Scientist: The target is glucosamine-6-phosphate deaminase.

Target sequence: MRVVILPNAEAVARFGADLVVEQLHTRPDSVLGLATGSTPVALYKRLVQACRTGRVSFSRARTFNLDEYLGLERCHPQSYHQYMRHHLFAHIDIPPEHTALPAGDTEDAFAACEDYERRIRASGGIDLQLLGIGRNGHIGFNEPTSSLGSRTRIKTLTQATIDDNARFYKDDECQPHMAITMGIGTILEARRILLLATGPAKAKAVSRMIEGPLGAFCPASALQLHPDTIVAIDQAAASNLVHGDFYQHVEKEHQQLLGRTGRHSAPLSLPTTKQ

Starting minibinder: GLEDLAEKIVELFKEGKSDALDEVRKLIKEFFPDIEEDVLKREMYRLRYIYTEFRGGYMSEKELRDYLEEALEDLEEVVEEQKEERKKKKKKKR

The two are predicted to dock like this:
């Protein structure tokens, strides 16, 4: 894992947005794995601004979201389809047919899971997977005890999630109790992973993911198996790390190797250039 | 002004003819005659996304009007920024 400790949440969002921009500059037809939740909102705002000013183009990109609620209409304000329209897709130059979320409004959720896996594979696979992390170490809807080899499948929402979301539904609405989510195995197939975490509430989960044992009780710990994972975190989210000074030392040496501006995503062939 | 342009786009999207986006492109070029092709192309991608959402029944007419109001104001700012950049280039060449 490349552990990047940054001063604050704004710096985390900037780092993540710059990485996405560099990915699209290197490969304009990149396949991006996208997330919802509160953490990526600031990153998406920066991407929108970059696109508005012509610094980046999404016109050849493709996207796949981690998850979507099962049984929720696509137009519902709480759907992840609406989240993505509101925060990103309506504000950048991506063709609508290049965007994808799991089909939450399907009559056959098992077929929808298989179809989503097939569509990812047909795209050539995900080049850059964006992730957040839950307080309990979950990624997507892969809650503790999820199989670390799991594929895209139906997951039951935790009672805590159902209770937290209840305020967004009228008394005559059916609140979703299930979602379709990319499995941990599916996530690990991405060529590169970018995980974002900010704030003190994430500090325990971040330390378990990076420094803790690999295991199903912390689903994010599976990222220890991935050959190209970047963890971008603020000081508060890093506050439980035992080896923070080592990570900062490694990142400083990495930035010097990348030629001082740090904007290139292409690997250097040899570490013989020093400044 | 921009409200009139937005209303014309709303009416084209409500009609849903096969040339709706072509007509919107013409309206934008008429309103912003100096718009650069790359800026127009990016705007048309965003408008195509919204058209698809509106025609698919995933966006109300009110939501469409609110989106267009903000999007056209943002487009006007981008066009003005390009004009200022052109002026700077002219001064540099003198």
């Amino acid at each position: 894992m490349r552990v990047v400790i940054l001063p604050n949440a704004e710096a985390v969002a900037r780092f993540g947005a710059d990485l996405v921009v560099e990915q699209l500059h290197t490969r304009p037809d990149s396949v991006l794995g996208l997330a919802t939740g509160s953490t990526p909102v600031a990153l998406y705002k920066r991407l929108v601004q970059a696109c508005r000013t012509g610094r980046v183009s999404f016109s050849r990109a493709r996207t796949f979201n981690l998850d979507e609620y099962l049984g929720l209409e696509r137009c519902h304000p709480q759907s992840y389809h609406q989240y993505m329209r509101h925060h990103l897709f309506a504000h950048i130059d991506i063709p609508p047919e290049h965007t994808a979320l799991p089909a939450g409004d399907t009559e056959d959720a098992f077929a929808a899971c298989e179809d989503y896996e097939r569509r990812i594979r047909a795209s050539g696979g995900i080049d850059l997977q964006l992730l957040g992390i839950g307080r309990n170490g979950h990624i997507g809807f892969n809650e503790p005890t999820s199989s670390l080899g799991s594929r895209t499948r139906i997951k039951t929402l935790t009672q805590a999630t159902i209770d937290d979301n209840a305020r967004f539904y009228k008394d005559d609405e059916c609140q979703p109790h299930m979602a379709i989510t990319m499995g941990i195995g599916t996530i690990l197939e991405a060529r590169r992973i970018l995980l974002l975490a900010t704030g003190p509430a994430k500090a325990k989960a971040v330390s378990r993911m990076i420094e803790g044992p690999l295991g199903a009780f912390c689903p994010a710990s599976a990222l220890q198996l991935h050959p190209d994972t970047i963890v971008a975190i603020d000081q508060a989210a890093a506050s439980n790390l035992v080896h923070g000074d080592f990570y900062q030392h490694v990142e400083k040496e990495h930035q010097q190797l990348l030629g001082r501006t740090g904007r290139h995503s292409a690997p250097l062939s040899l570490p013989t250039t020093k400044q | 002004g921009l409200e009139d342009l937005a209303e014309k786009i709303v009416e084209l999207f409500k009609e849903g003819k096969s040339d709706a986006l072509d007509e919107v492109r013409k309206l934008i070029k008429e309103f912003f005659p100096d718009i650069e092709e790359d800026v127009l192309k990016r705007e048309m991608y965003r408008l195509r996304y919204i058209y698809t959402e509106f025609r698919g029944g995933y966006m109300s007419e009110k939501e469409l009007r609110d989106y267009l109001e903000e999007a056209l104001e943002d487009l006007e700012e981008v066009v003005e920024e390009q004009k200022e950049e052109r002026k700077k280039k002219k001064k540099k060449k003198r």

Colleague: All the structures and outcomes here are computed predictions, judged at the binding interface, rather than measurements.

Scientist: What happens when the binder takes R46K, Y49H and E53D together?

Colleague: Predicted binding is far weaker, with no reliable placement on the target. In the binder's third helix, R46 originally rests against target H91 and I92, Y49 covers target R85, F89, A90 and P96, and E53 forms salt bridges with target R74 and R85. The smaller replacements may fall short of those partners, though no single swap can be blamed.

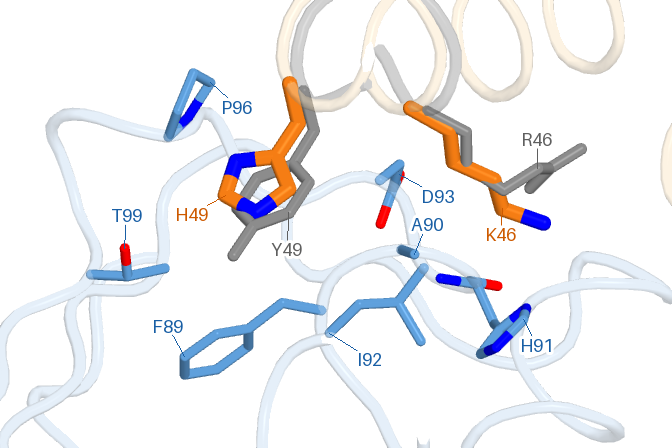
Y49H and R46K are overlaid on the earlier pose near target F89, A90, H91 and I92, with old side chains gray, new ones orange and target residues blue. In every panel, a dashed line is a polar contact in that particular model; the discussion ignores those that don't recur across predictions.

Scientist: And Y49G, I50A and E53N, again from the starting sequence?

Colleague: This candidate also ranks far worse, and its position is uncertain. It removes the binder's Y49 ring, trims I50 where it meets target A90, and neutralizes E53. Losing both packing and charge pairing is the likely cause.

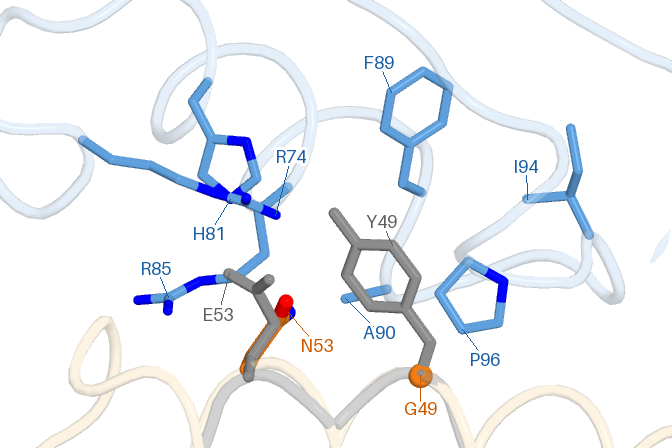
E53N and Y49G are overlaid on the earlier pose near target R74, R85, F89 and P96.

Scientist: How about K26E with R48Y?

Colleague: The pair is predicted to be beneficial and joins the parent sequence, the best design so far. Binder position 48 stays against target P96 while exchanging a salt bridge to target E97 for a hydrogen bond. Position 26, in helix 2, has no lasting target contact either way. Aromatic rings pack well against proline, so tyrosine may help, but this candidate doesn't separate the swaps.

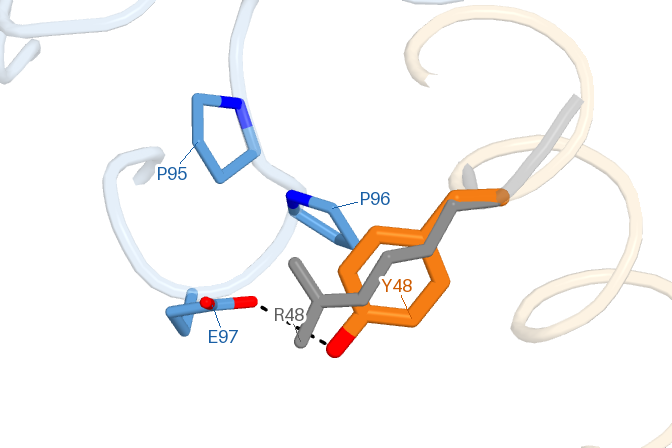
R48Y is shown beside target P95, P96 and E97.

Scientist: What does E81K do to that parent sequence?

Colleague: The modelled interaction gets much weaker, and no dependable arrangement emerges. Binder E81, in helix 4, forms a salt bridge with target R52. Lysine would put like charges together, presumably turning attraction into repulsion, so glutamate stays.

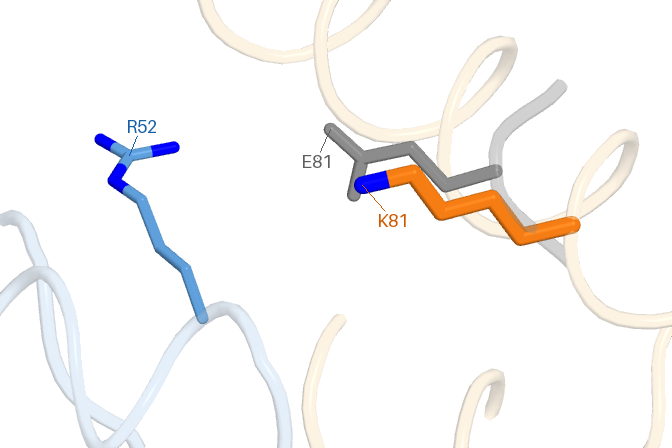
E81K is shown with target R52.

Scientist: What about R42L?

Colleague: It is predicted to be neutral and isn't kept. Binder R42, in helix 3, hydrogen bonds to the backbone of target C51 and touches target D93, whereas leucine simply packs against both. Binder Y48 gains packing with target E97, while binder E81 loses its bridge to target R52. The gains and losses may cancel.

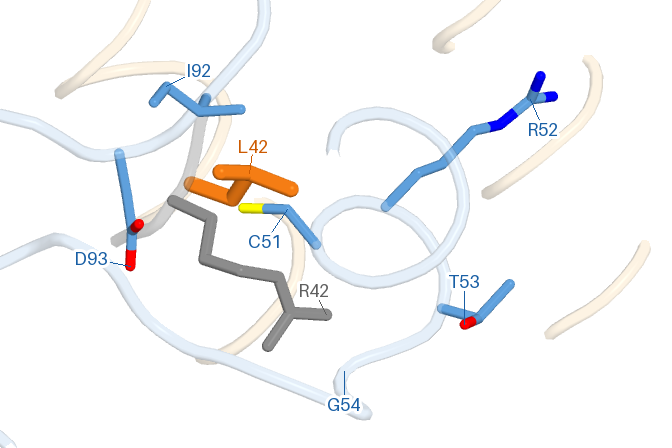
R42L is shown near target C51, R52, G54 and D93.

Scientist: Suppose we combine E53M and Y58A?

Colleague: Predicted binding is much weaker, and the binder can't be placed with confidence. In the parent sequence, E53 pairs with target R74 and R85, while loop residue Y58 lies against target R74 and C75 and hydrogen bonds through its backbone to R85. Removing both the charge and the ring probably undermines this patch.

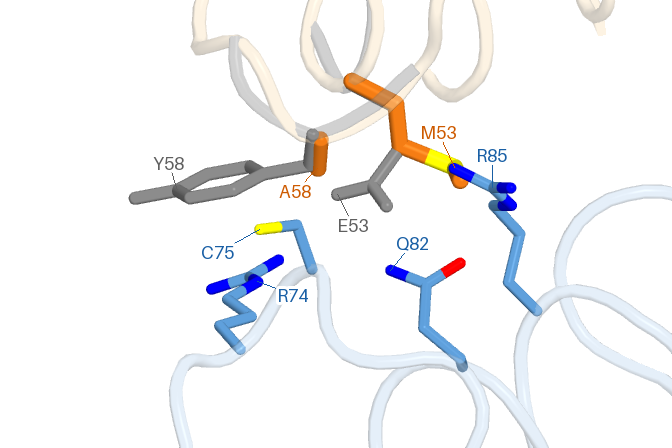
E53M and Y58A are overlaid on the earlier pose near target R74, C75, Q82 and R85.

Scientist: And G56K?

Colleague: That ranks better and is carried forward. Neither residue at this helix 3 position makes persistent contact with the target. Elsewhere, binder Y58 picks up target H81, and binder E53 loses its bridge to target R74. These contacts don't clearly explain the gain.

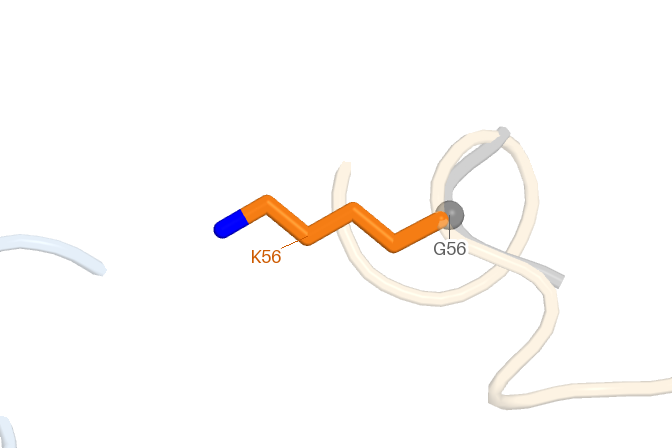
G56K is shown with no target residue near enough to draw.

Scientist: What if Y48R restores the original arginine?

Colleague: The modelled interaction gets weaker, so tyrosine stays. Arginine recovers the salt bridge with target E97 but no longer packs against target P96. Because this swap comes alone, it suggests that a ring on the proline plus a hydrogen bond is worth more here than the charge pair.

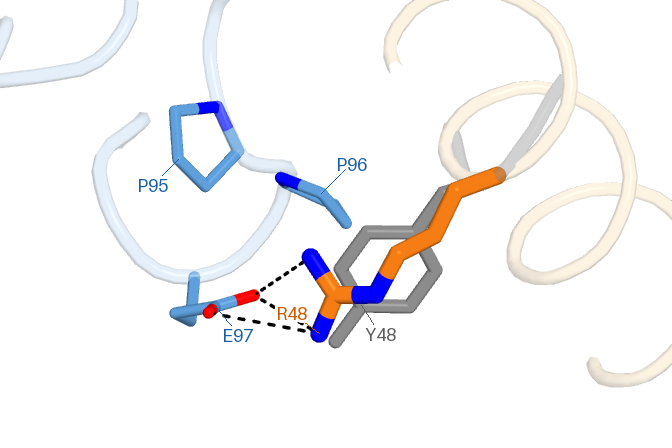
Y48R is shown beside target P95, P96 and E97.

Scientist: How does Y45G fare?

Colleague: Predicted binding is far stronger, and glycine enters the parent sequence. The helix 3 tyrosine lies against target S59, D93 and P95, while glycine only grazes target I92, D93 and I94. Binder R42 now packs against target C51 and binder Y48 against target P95, although binder E53 and Y58 let go of target H81. Glycine usually costs helix stability, but removing the ring may let its neighbors settle closer to the target.

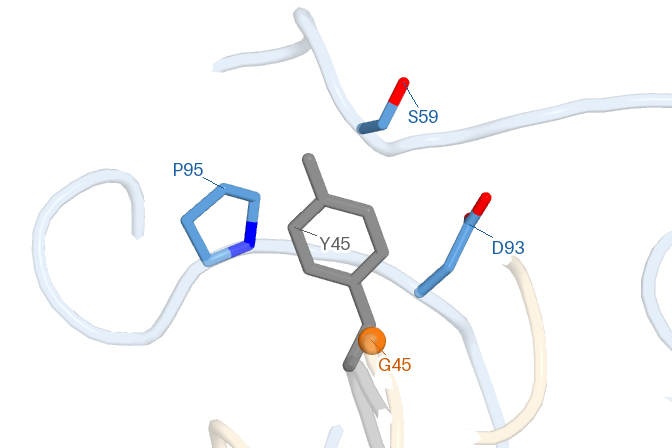
Y45G is shown near target S59, D93 and P95.

Scientist: What comes of R46H, Y48L and Y58Q?

Colleague: Together they are predicted to be strongly deleterious, leaving no trustworthy pose. They replace the binder's arginine against target H91 and I92, its ring over target P95, P96 and E97, and its ring against target R74. Any of these changes could contribute.

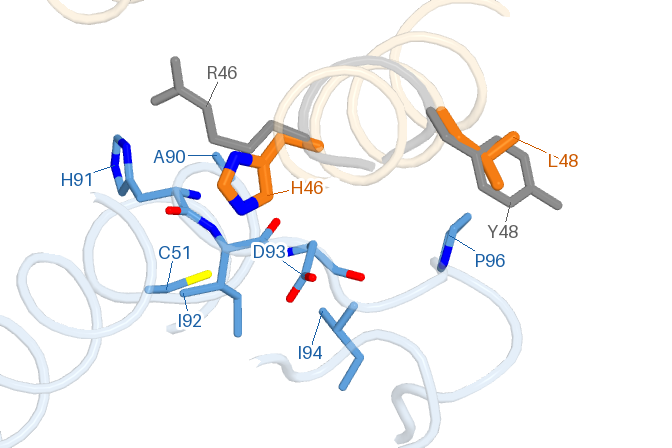
R46H and Y48L are overlaid on the earlier pose near target H91, I92 and P96.

Scientist: And G45N?

Colleague: It ranks worse, so glycine remains. Asparagine touches target D93, and the contacts with target H81 return, but binder R42 loses target G54 and binder Y48 loses target P95. Even a modest side chain seems to interfere with how the helix sits.

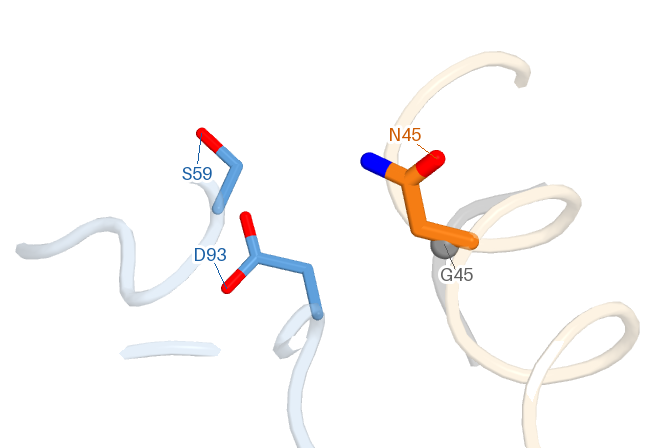
G45N is shown near target S59 and D93.

Scientist: What is the effect of M59Q?

Colleague: Predicted binding becomes far weaker. Binder M59, in the loop after helix 3, lies against target R85, which glutamine hardly brushes. The two side chains are similar in length, so methionine's nonpolar surface probably matters, perhaps by covering the arginine's hydrocarbon stem.

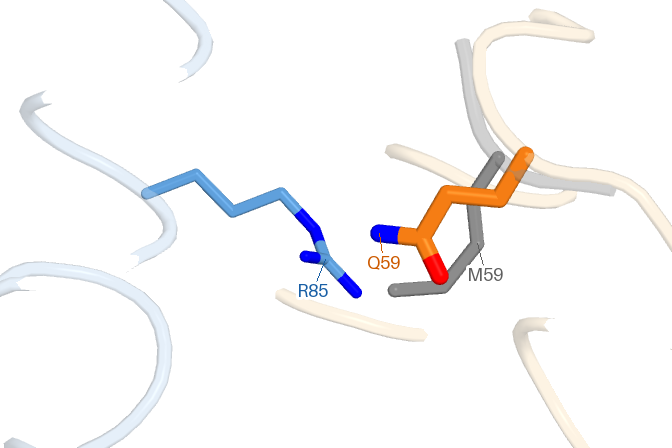
M59Q is shown beside target R85.

Scientist: How about G45F?

Colleague: This candidate ranks far worse. Phenylalanine meets target S59, D93 and P95, as the original tyrosine does, and the target H81 contacts reappear. However, binder R42 loses target G54, and binder Y48 loses packing with target P95 and E97. Tyrosine, asparagine and phenylalanine all trail glycine, suggesting that bulk here comes at the neighbors' expense.

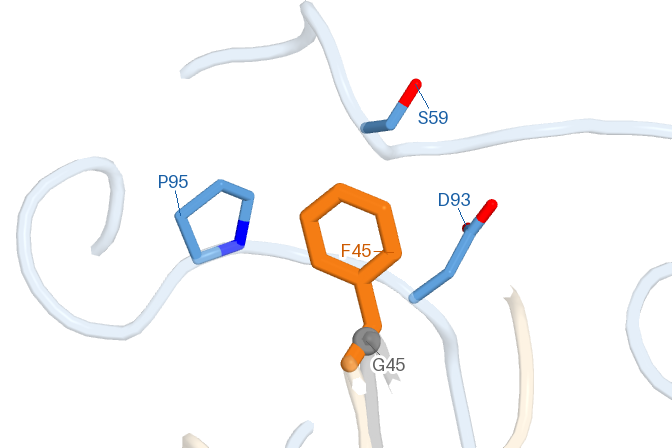
G45F is shown near target S59, D93 and P95.

Scientist: What about R42L, E53Q and E63D together?

Colleague: The modelled interaction gets far weaker, and the binder docks differently. In the parent sequence, R42 holds target C51 and G54, while E53 and E63 both pair with target R85. Now binder L42 skims target N240, Q53 hydrogen bonds to target Q235 and Q248, and D63 meets target P7 and N8. Since R42L alone is neutral in an earlier parent sequence, suspicion falls on the altered acids, though neither is isolated.

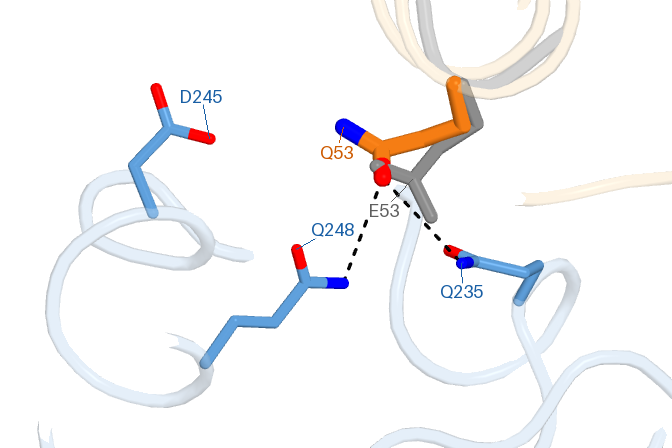
E53Q is shown near target Q235, D245 and Q248, with the old binder overlaid on the new pose.

Scientist: And D74Y?

Colleague: It is predicted to be highly deleterious. Binder D74, in helix 4, packs against target R52 and forms a salt bridge with it. Tyrosine keeps the packing and hydrogen bonds to that arginine's backbone, but the bridge goes, as do those from binder E77 and E81. Binder R42 also loses packing with target C51. As with E81K, target R52 appears to prefer acidic surroundings.

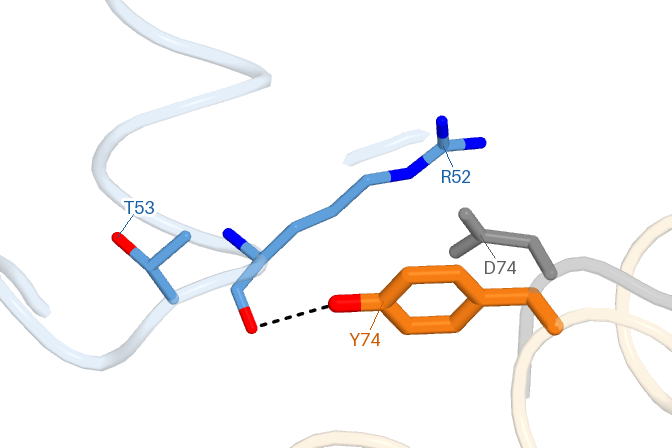
D74Y is shown beside target R52 and T53.

Scientist: What do D22E, E43Y and S60P do?

Colleague: Predicted binding is stronger, and all three join the parent sequence. Binder positions 22, in helix 2, and 60, in a loop, have no consistent target contact before or after. In helix 3, Y43 hydrogen bonds to the backbone of target R52, where E43 has no steady partner. Binder R42 also gains that backbone and packing with target D93, and binder Y67 reaches target R85. Target A90 loses its packing with binder I50 and its hydrogen bond with Y67. The new backbone bonds may explain the gain, but no swap earns credit alone.

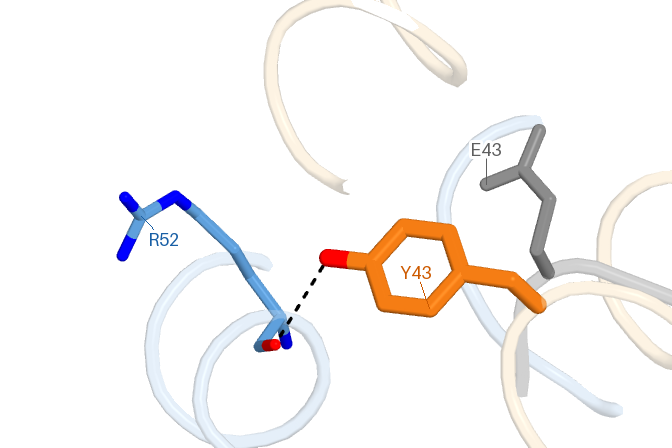
E43Y is shown beside target R52.

Scientist: How does R46Q compare?

Colleague: It ranks worse, so arginine stays. Glutamine still touches target H91 and I92, and the lost contacts with target A90 return. Yet binder R42 loses its packing with target C51 and D93 and its bond to the target R52 backbone. R46 may therefore help position the surrounding helix.

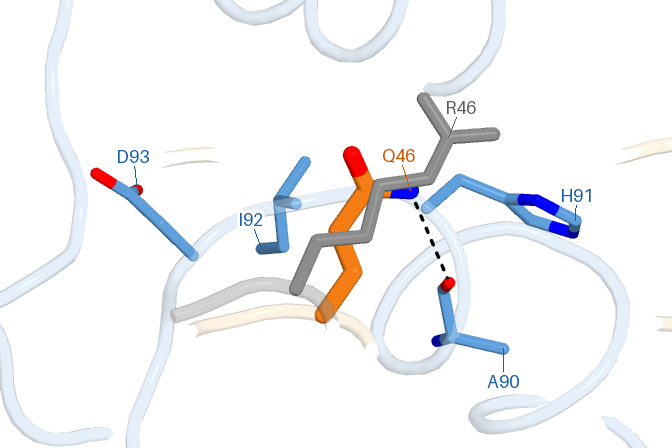
R46Q is shown near target A90, H91, I92 and D93.

Scientist: Which design is best overall?

Colleague: The one carrying D22E, K26E, E43Y, Y45G, R48Y, G56K and S60P. It ranks far better than the start, with a confidently predicted interface.

Final sequence: GLEDLAEKIVELFKEGKSDALEEVRELIKEFFPDIEEDVLKRYMGRLYYIYTEFRKGYMPEKELRDYLEEALEDLEEVVEEQKEERKKKKKKKR

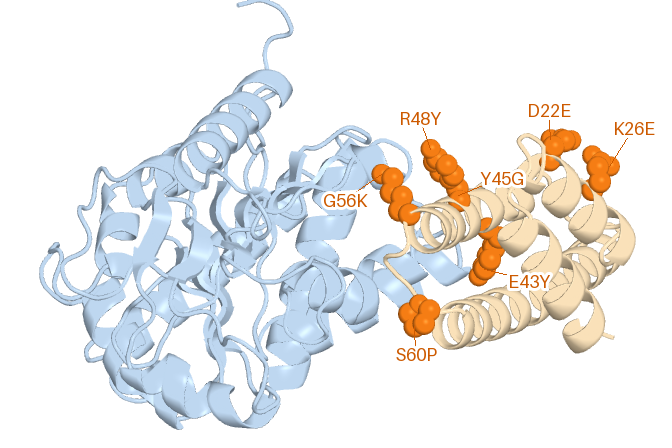
The whole final complex shows the target in pale blue and the binder in pale orange, with side chains that differ from the start as orange spheres.

Scientist: So what does this target want from a binder?

Colleague: The predictions favor acids around two target arginines: binder D74, E77 and E81 around R52, and binder E53 and E63 around R85, with nonpolar M59 alongside. They favor tyrosine at binder 48 against target P95, P96 and E97, glycine at binder 45, and arginine at binder 46 against target H91 and I92. Binder R42 and Y43 hydrogen bond to the target backbone around R52, although leucine is tolerated at 42 in an earlier parent sequence. Binder Y49, Y58 and Y67 supply aromatic packing, but none is tested alone.

The predictions disfavor removing or reversing the negative charges facing target R52, putting glutamine at binder 46 or 59, and shrinking several contact residues at once. They also disfavor bulk at binder 45, where a side chain makes contacts of its own but appears to cost its neighbors better ones.